# Editing an antibody Fv against an Aurunvirus virion structural protein

The target was a virion structural protein from Aurunvirus.

Target sequence: MANTFRAFTKSSVGTSVATAYQVELGGASTKTAIVIGIALSNIHSSPINVDVQIDRPAVGTTAAPSDDVYLAKNIPIPSGSTLEIMAGQKLILEYNASATAGDKIVVTSDTASSLDVIVNALEITS

Starting Fv, numbered sequentially along each chain: VH: QVQLVQSGAEVKKPGSSVKVSCKASGYTFTYYSINWVRQAPGQGLEWMGEIIPRFGLTYYNEKFKAKATITADKSTSTAYMELSSLRSEDTAVYYCARASAELGDGFDYWGQGTTVTVSS VL: DIQMTQSPSSLSASVGDRVTITCRASQDIRRYLNWYQQKPGKAPKLLIYYASSLQSGVPSRFSGSGSGTDFTFTISSLQPEDIATYFCQQSLTNSATFGGGTKVEIK

Predicted complex (target, then binder):
């Protein structure tokens, strides 16, 4: 079992969905991530509204991609401000061997090139 | 498969209006903005406007702000562009295209185009 | 709005020639510059995004470079199927402005 604390960044997120973090397979072992922080920084000169979602891979037959699982939906962030959304909670994300894909944190802003994202996670391979 | 399928060609008289549809399939409609691009005969590409279905926001090229109305219906995954008070210079091919954040906000999929012909 | 100036407006070259097209932005757009190919009667096709990244399925003879205001698109060895009009586009802002296009023909 290996435990690695890492920060993942995504810059200049705009009006199409961007992946801020995705769990990858850890060598020959299934990887789990414990997300302990998601910081959202408005780098634009105006207030922005932001979505943060969990996108889990489909397995087997057609499960439509779910955009209904929100960590934050349409949250306002003032210009030049940073918002932390985990509030002391832990979010568990996993690699799904059947889908050969890991869970994602995806982010979107209502404004082009307006959002920087930092995801802090403990990654566990067993 | 990602597809953007547009409504068919239109022949219109001056002064009338036309509404072009762009039906998206094969992806989550609210993950991507839809952009409208005009190409007059023998001319280059002109960006007309963008709709962001997730937030219900629309941005227009100032040149087309009084001409075009861009909307979307999330329940049918369809974007629309209505052109009003048509004139002969509105004769063009009109494309819809989606923008992808993973591709530098490049337009990775385009509709087949809708030819609008304005003639008396 | 950001103005995009593309040159030349047309060119003719032989099969195997190196072709270079330039695009200049009226202000700093960092690397938010994309290149498209449009064949007659067809919708444009994204070739290069974020100044230099090659879209999946695009032949390696196509390349892009530049940042800030000055950008270059290159076909290292022109092929007959490369007859098309090429457009640059800035994607930094919500107003996705295109260059005027470059028509490429084979001699």
């Amino acid at each position: 079992m290996a435990n690695t604390f890492r920060a993942f960044t995504k810059s200049s997120v705009g009006t199409s969905v961007a992946t801020a973090y995705q769990v990858e397979l850890g060598g020959a072992s299934t990887k789990t991530a414990i997300v302990i922080g998601i910081a959202l920084s408005n780098i634009h000169s105006s207030p922005i509204n932001v979505d943060v979602q969990i996108d889990r891979p489909a397995v087997g037959t057609t499960a439509a991609p779910s955009d209904d699982v929100y960590l934050a939906k349409n949250i306002p962030i003032p210009s030049g401000s940073t918002l932390e959304i985990m509030a002391g909670q832990k979010l568990i994300l996993e690699y799904n061997a059947s889908a050969t894909a890991g869970d994602k944190i995806v982010v979107t802003s209502d404004t082009a090139s307006s959002l920087d994202v930092i995801v802090n996670a403990l990654e566990i391979t067993s | 498969q990602v597809q953007l399928v547009q409504s068919g060609a239109e022949v219109k008289k001056p002064g009338s209006s036309v509404k072009v549809s762009c039906k998206a399939s094969g992806y989550t409609f609210t993950y991507y903005s839809i952009n409208w691009v005009r190409q007059a005969p023998g001319q280059g590409l002109e960006w007309m406007g963008e709709i962001i279905p997730r937030f219900g926001l629309t941005y227009y090229n100032e040149k087309f702000k009084a001409k075009a109305t861009i909307t979307a219906d999330k329940s049918t995954s369809t974007a629309y562009m209505e052109l009003s008070s048509l004139r002969s210079e509105d004769t063009a091919v009109y494309y819809c295209a989606r923008a992808s954040a993973e591709l530098g906000d490049g337009f990775d999929y385009w509709g087949q185009g809708t030819t609008v012909t304005v003639s008396s | 709005d950001i103005q995009m100036t593309q040159s030349p407006s047309s060119l003719s070259a032989s099969v195997g020639d190196r072709v270079t097209i330039t695009c200049r932005a009226s202000q700093d757009i960092r690397r938010y510059l994309n290149w498209y190919q449009q064949k007659p009667g067809k919708a444009p096709k994204l070739l290069i995004y974020y100044a230099s990244s090659l879209q999946s399925g695009v032949p390696s003879r196509f390349s892009g470079s530049g940042s800030g205001t000055d950008f270059t698109f290159t076909i290292s060895s022109l092929q007959p199927e490369d007859i098309a009009t090429y457009f640059c586009q800035q994607s930094l802002t919500n107003s996705a402005t295109f260059g005027g296009g470059t028509k490429v023909e084979i001699k």

All structures and binding outcomes here were computed, and none was tested by experiment.

Round 1. VH Y31K made the starting design less likely to bind, by the model. The CDR-H1 tyrosine had rested against target V17 and D67, hydrogen-bonded to target D55, and paired its backbone with that of V17. The lysine variant could not be placed reliably. A positive charge apparently could not replace the ring and hydroxyl, even near acidic residues, and the starting design remained the running best.

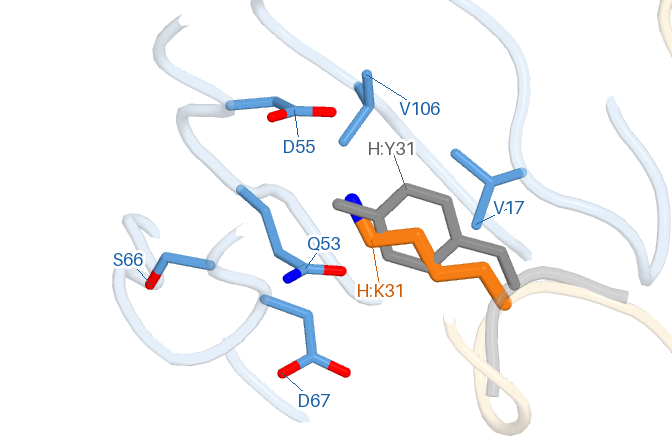
VH Y31K overlaid on the earlier pose near target V17, D55 and D67, with the old side chain gray, the new one orange and target residues blue. These views use one predicted model apiece and draw its polar contacts as dashes; the text follows the consensus of the predictions, so the two can differ.

Round 2. VL Y32F and VL A96S together were strongly favored by the calculation, and both were kept. In CDR-L1, phenylalanine lay against target S12 as tyrosine had, while VL position 96 in CDR-L3 made no lasting target contact with either side chain. These contacts did not explain the gain, and neither edit could be credited alone.

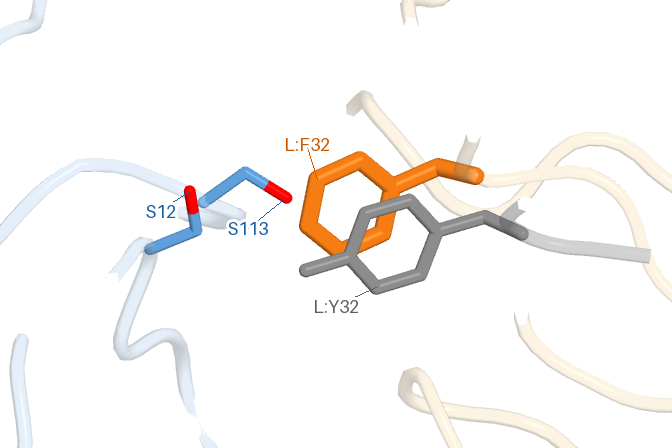
VL Y32F beside target S12 and S113.

Round 3. With VH A99L, the model rated the design more likely to bind, and it became the running best. This CDR-H3 position kept its backbone hydrogen bond to target S16. New packing appeared in CDR-H2, where VH E50, I52 and F55 met target T15, D110 and N74, respectively. The larger side chain may therefore have helped indirectly, by adjusting how the loops sat.

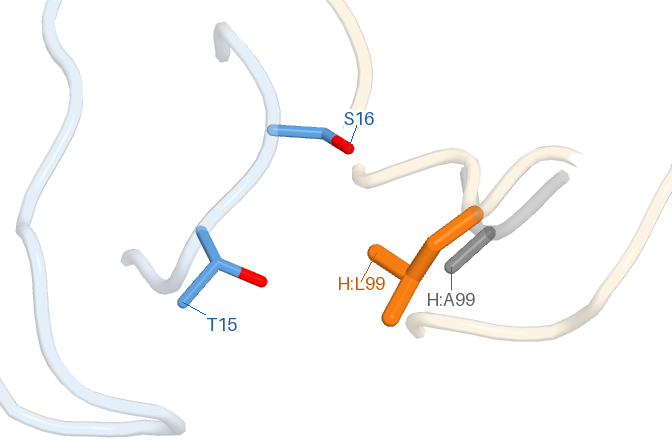
VH A99L beside target T15 and S16.

Round 4. VH L99I was disfavored by the calculation, so leucine stayed. The backbone bond to target S16 survived, leaving no contact change to account for the result. Isoleucine branches closer to the backbone than leucine does, which may have suited the loop less well.

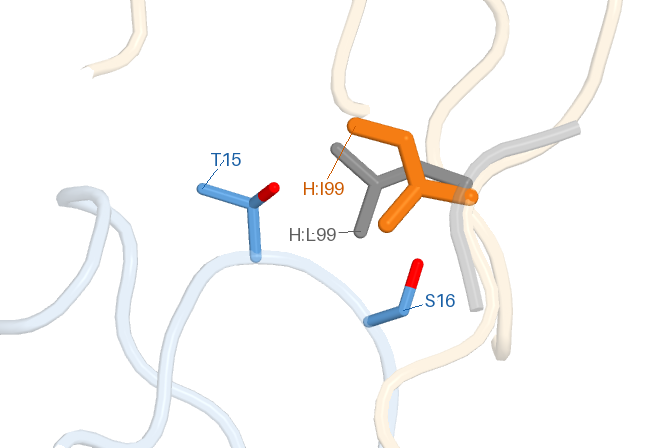
VH L99I beside target T15 and S16.

Round 5. VH D105S left the design far less likely to bind, by the model, and was dropped. The CDR-H3 aspartate had only grazed target S113, and serine held no stable contact. Although some packing appeared elsewhere, VH E102 lost its salt bridge to target K10, and VH E50 and A101 lost packing against target T15 and A18. The aspartate may have supported the loop's shape despite contributing little directly.

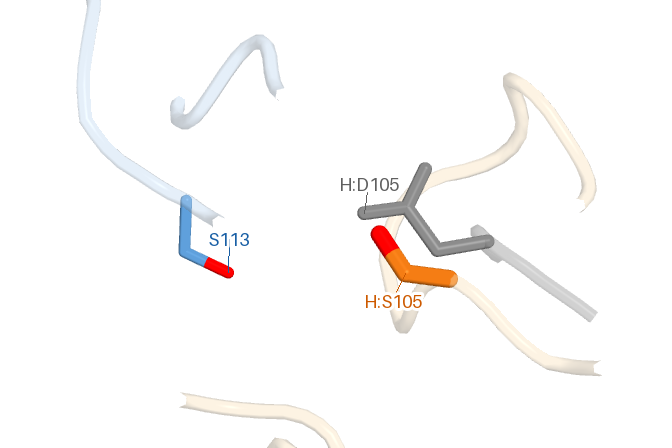
VH D105S beside target S113.

Round 6. The calculation strongly disfavored VH S100A combined with VH E102D, and neither was kept. In CDR-H3, position 100 brushed target S16 before and after. The shorter acid at 102 retained the salt bridge to target K10 and the hydrogen bond to the target T19 backbone, and it added contact with target A18. However, VH A101 lost its packing against target S16 and A18, suggesting that the loop had shifted.

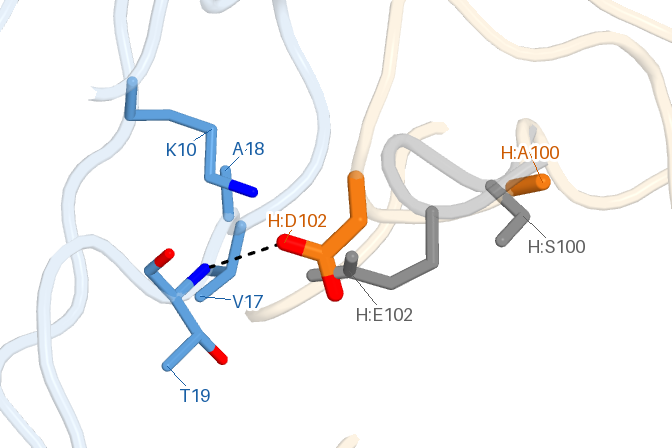
VH S100A and E102D near target K10, A18 and T19.

Round 7. VH F55R with VH A101P gave a design much less likely to bind, by the model, and both were discarded. The CDR-H2 phenylalanine had covered target N49, V50, D51, N74 and T108 through D110, while the CDR-H3 alanine had nestled against target S16 and A18. No dependable pose emerged for the variant. Losing the flat ring, constraining the backbone with proline, or both could have been responsible.

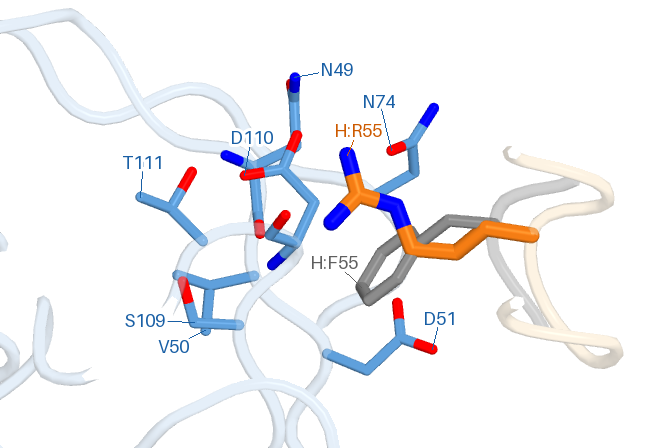
VH F55R overlaid on the earlier pose near target N49, D51, N74 and D110.

Round 8. Pairing VH S100A with VH A101G was disfavored by the calculation, leaving the running best unchanged. VH position 100 still only skimmed target S16. Glycine reduced the alanine's packing to glancing contact with target S16, V17 and A18, and VH E102 lost its bond to the target T19 backbone. New packing elsewhere did not compensate. The missing methyl group or added flexibility plausibly mattered, though neither edit was tested alone.

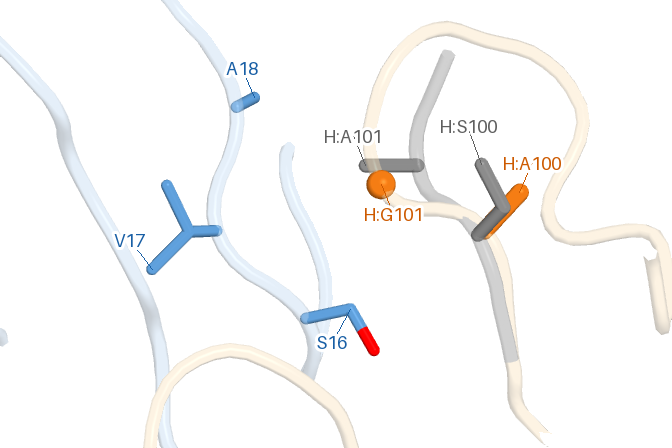
VH S100A and A101G near target S16, V17 and A18.

Round 9. VH F55L was strongly disfavored by the calculation and set aside. Leucine still reached target D51, T108 and D110, but no longer N49, V50, N74 or S109. Neighboring VH R54 also lost its salt bridge to target D51, although VH Y31 gained contact with target K104. Hydrophobicity alone seemed insufficient, probably because a broad ring was needed to span this patch.

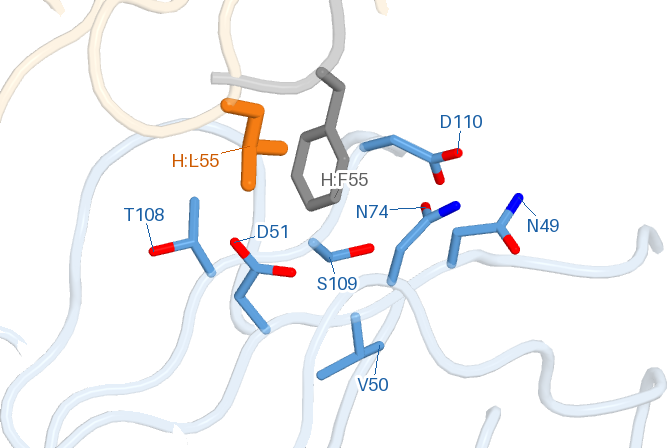
VH F55L among target N49, D51, N74, T108 and D110.

Round 10. On its own, VH E102D made binding far less likely, by the model, and was rejected. Glutamate had reached target K10 and the T19 backbone, whereas aspartate, one methylene shorter, now held neither. It had kept both in round 6, so reach alone was an incomplete explanation. Both variants lost the packing of VH E50 against target T15 and VH A101 against target A18, hinting at a wider disturbance.

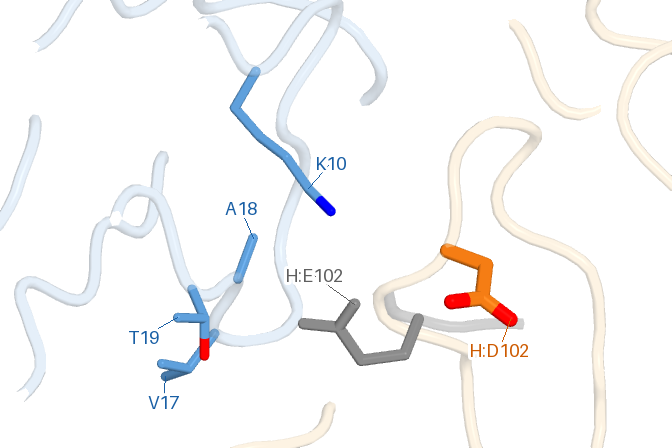
VH E102D near target K10, A18 and T19.

Round 11. The model judged VH A101N much less likely to bind, so alanine was retained. Its methyl group had fitted against target S16 and A18, whereas the asparagine variant's placement was too uncertain to interpret. There may have been too little room for a larger, polar side chain.

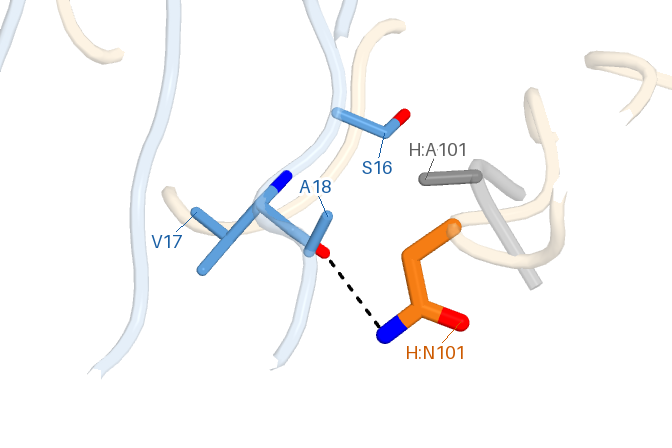
VH A101N near target S16, V17 and A18.

Round 12. VH L57K was favored by the calculation and joined the running best. In CDR-H2, leucine had simply leaned against target D110. Lysine preserved that contact and added a salt bridge, probably because its hydrocarbon stem could pack while its charged tip complemented the acid. VH S33 also gained packing against target T15, as did VL N94 against target T111.

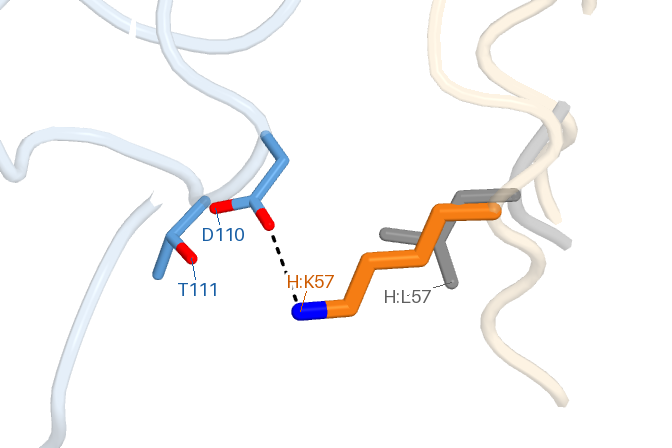
VH L57K beside target D110 and T111.

Round 13. VH S100N left the design about as likely to bind, by the model, and was not adopted. Like serine, asparagine made only marginal contact with target S16, so its amide apparently found nothing useful to add.

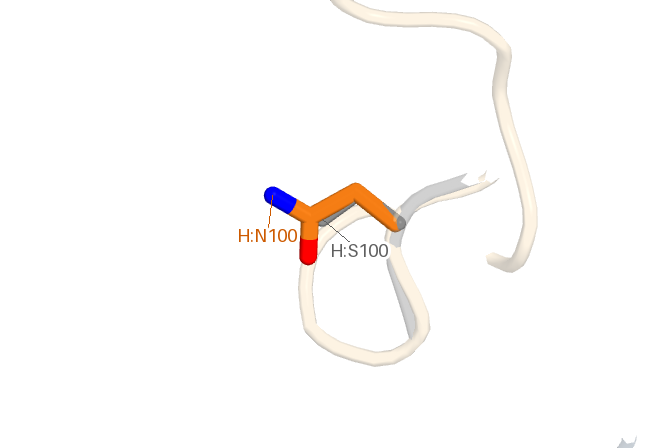
VH S100N, with no target residue close enough to be drawn.

Round 14. The calculation was essentially indifferent to VL L92Y, and leucine stayed. This CDR-L3 position hydrogen-bonded through its backbone to target S113 in both designs. Tyrosine also settled against that serine, but the added contact brought no clear predicted benefit.

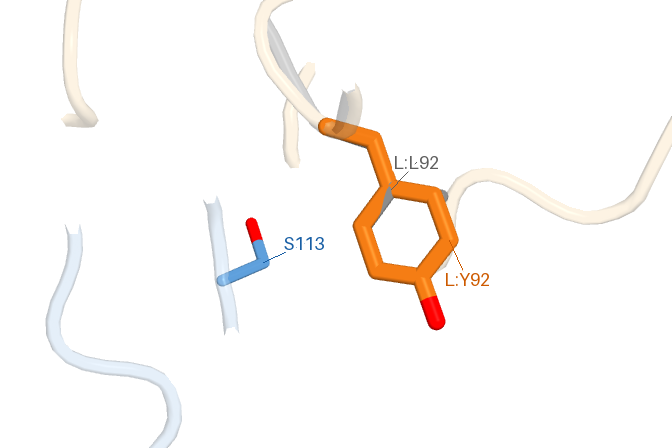
VL L92Y beside target S113.

Round 15. VH T28V together with VH E102H was disfavored by the calculation, and neither was carried forward. In CDR-H1, position 28 traded a faint contact with target S66 for one with target A64. VH E102 only grazed target T19 in this running best, and histidine made no persistent contact. Despite gains elsewhere, VH A101 lost its packing against target S16 and A18, as did VL N94 against target T111. A displaced CDR-H3 was a possible cause, but the edits' effects could not be separated.

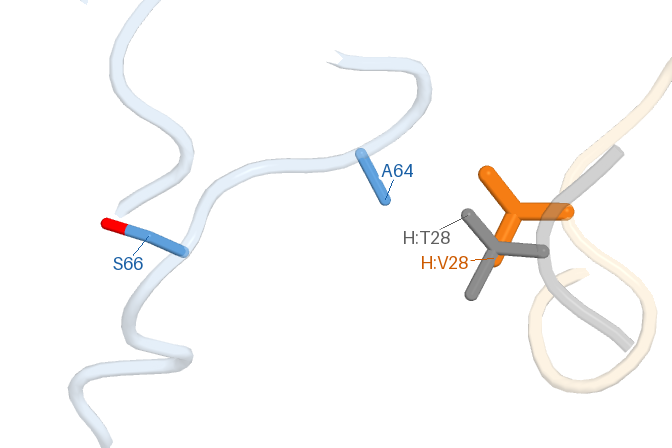
VH T28V near target A64 and S66.

The best design overall came from round 12 and carried VH A99L, VH L57K, VL Y32F and VL A96S. By the model, it was far more likely to bind than the start, and its interface was predicted with confidence.

Final Fv: VH: QVQLVQSGAEVKKPGSSVKVSCKASGYTFTYYSINWVRQAPGQGLEWMGEIIPRFGKTYYNEKFKAKATITADKSTSTAYMELSSLRSEDTAVYYCARLSAELGDGFDYWGQGTTVTVSS VL: DIQMTQSPSSLSASVGDRVTITCRASQDIRRFLNWYQQKPGKAPKLLIYYASSLQSGVPSRFSGSGSGTDFTFTISSLQPEDIATYFCQQSLTNSSTFGGGTKVEIK

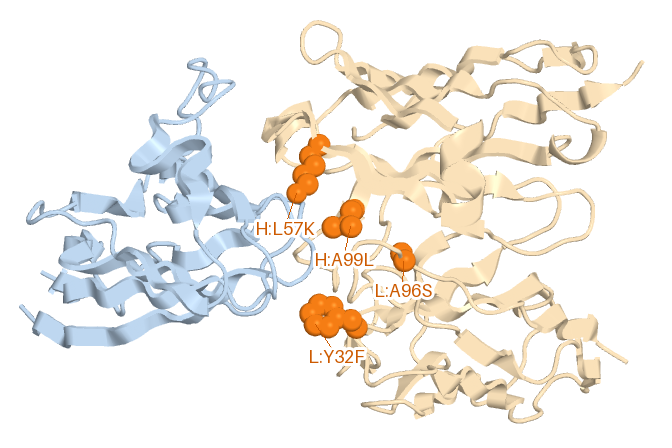
The final complex, with the target pale blue, the binder pale orange and side chains that differ from the start as orange spheres.

For this target, the predictions favored an interface carried mainly by VH. In CDR-H2, that meant an aromatic F55 across the target surface around N49, D51 and T108, flanked by positive R54 and K57 facing target D51 and D110. VH Y31 supplied a ring against target V17 and hydrogen bonds to nearby acids, while VH E50 and Y59 bonded to target T15 and the D110 backbone. In CDR-H3, the preferred residues were leucine at 99, a small alanine at 101, glutamate at 102 and aspartate at 105. VL F32 and S96 were favored as a pair, with VL contacting target S12 and T111 through S113.

VH S100N and VL L92Y were tolerated without gain. The predictions argued against removing the rings at VH 31 and 55, changing the size of VH A101, or replacing the CDR-H3 acids, even where their direct contacts looked slight.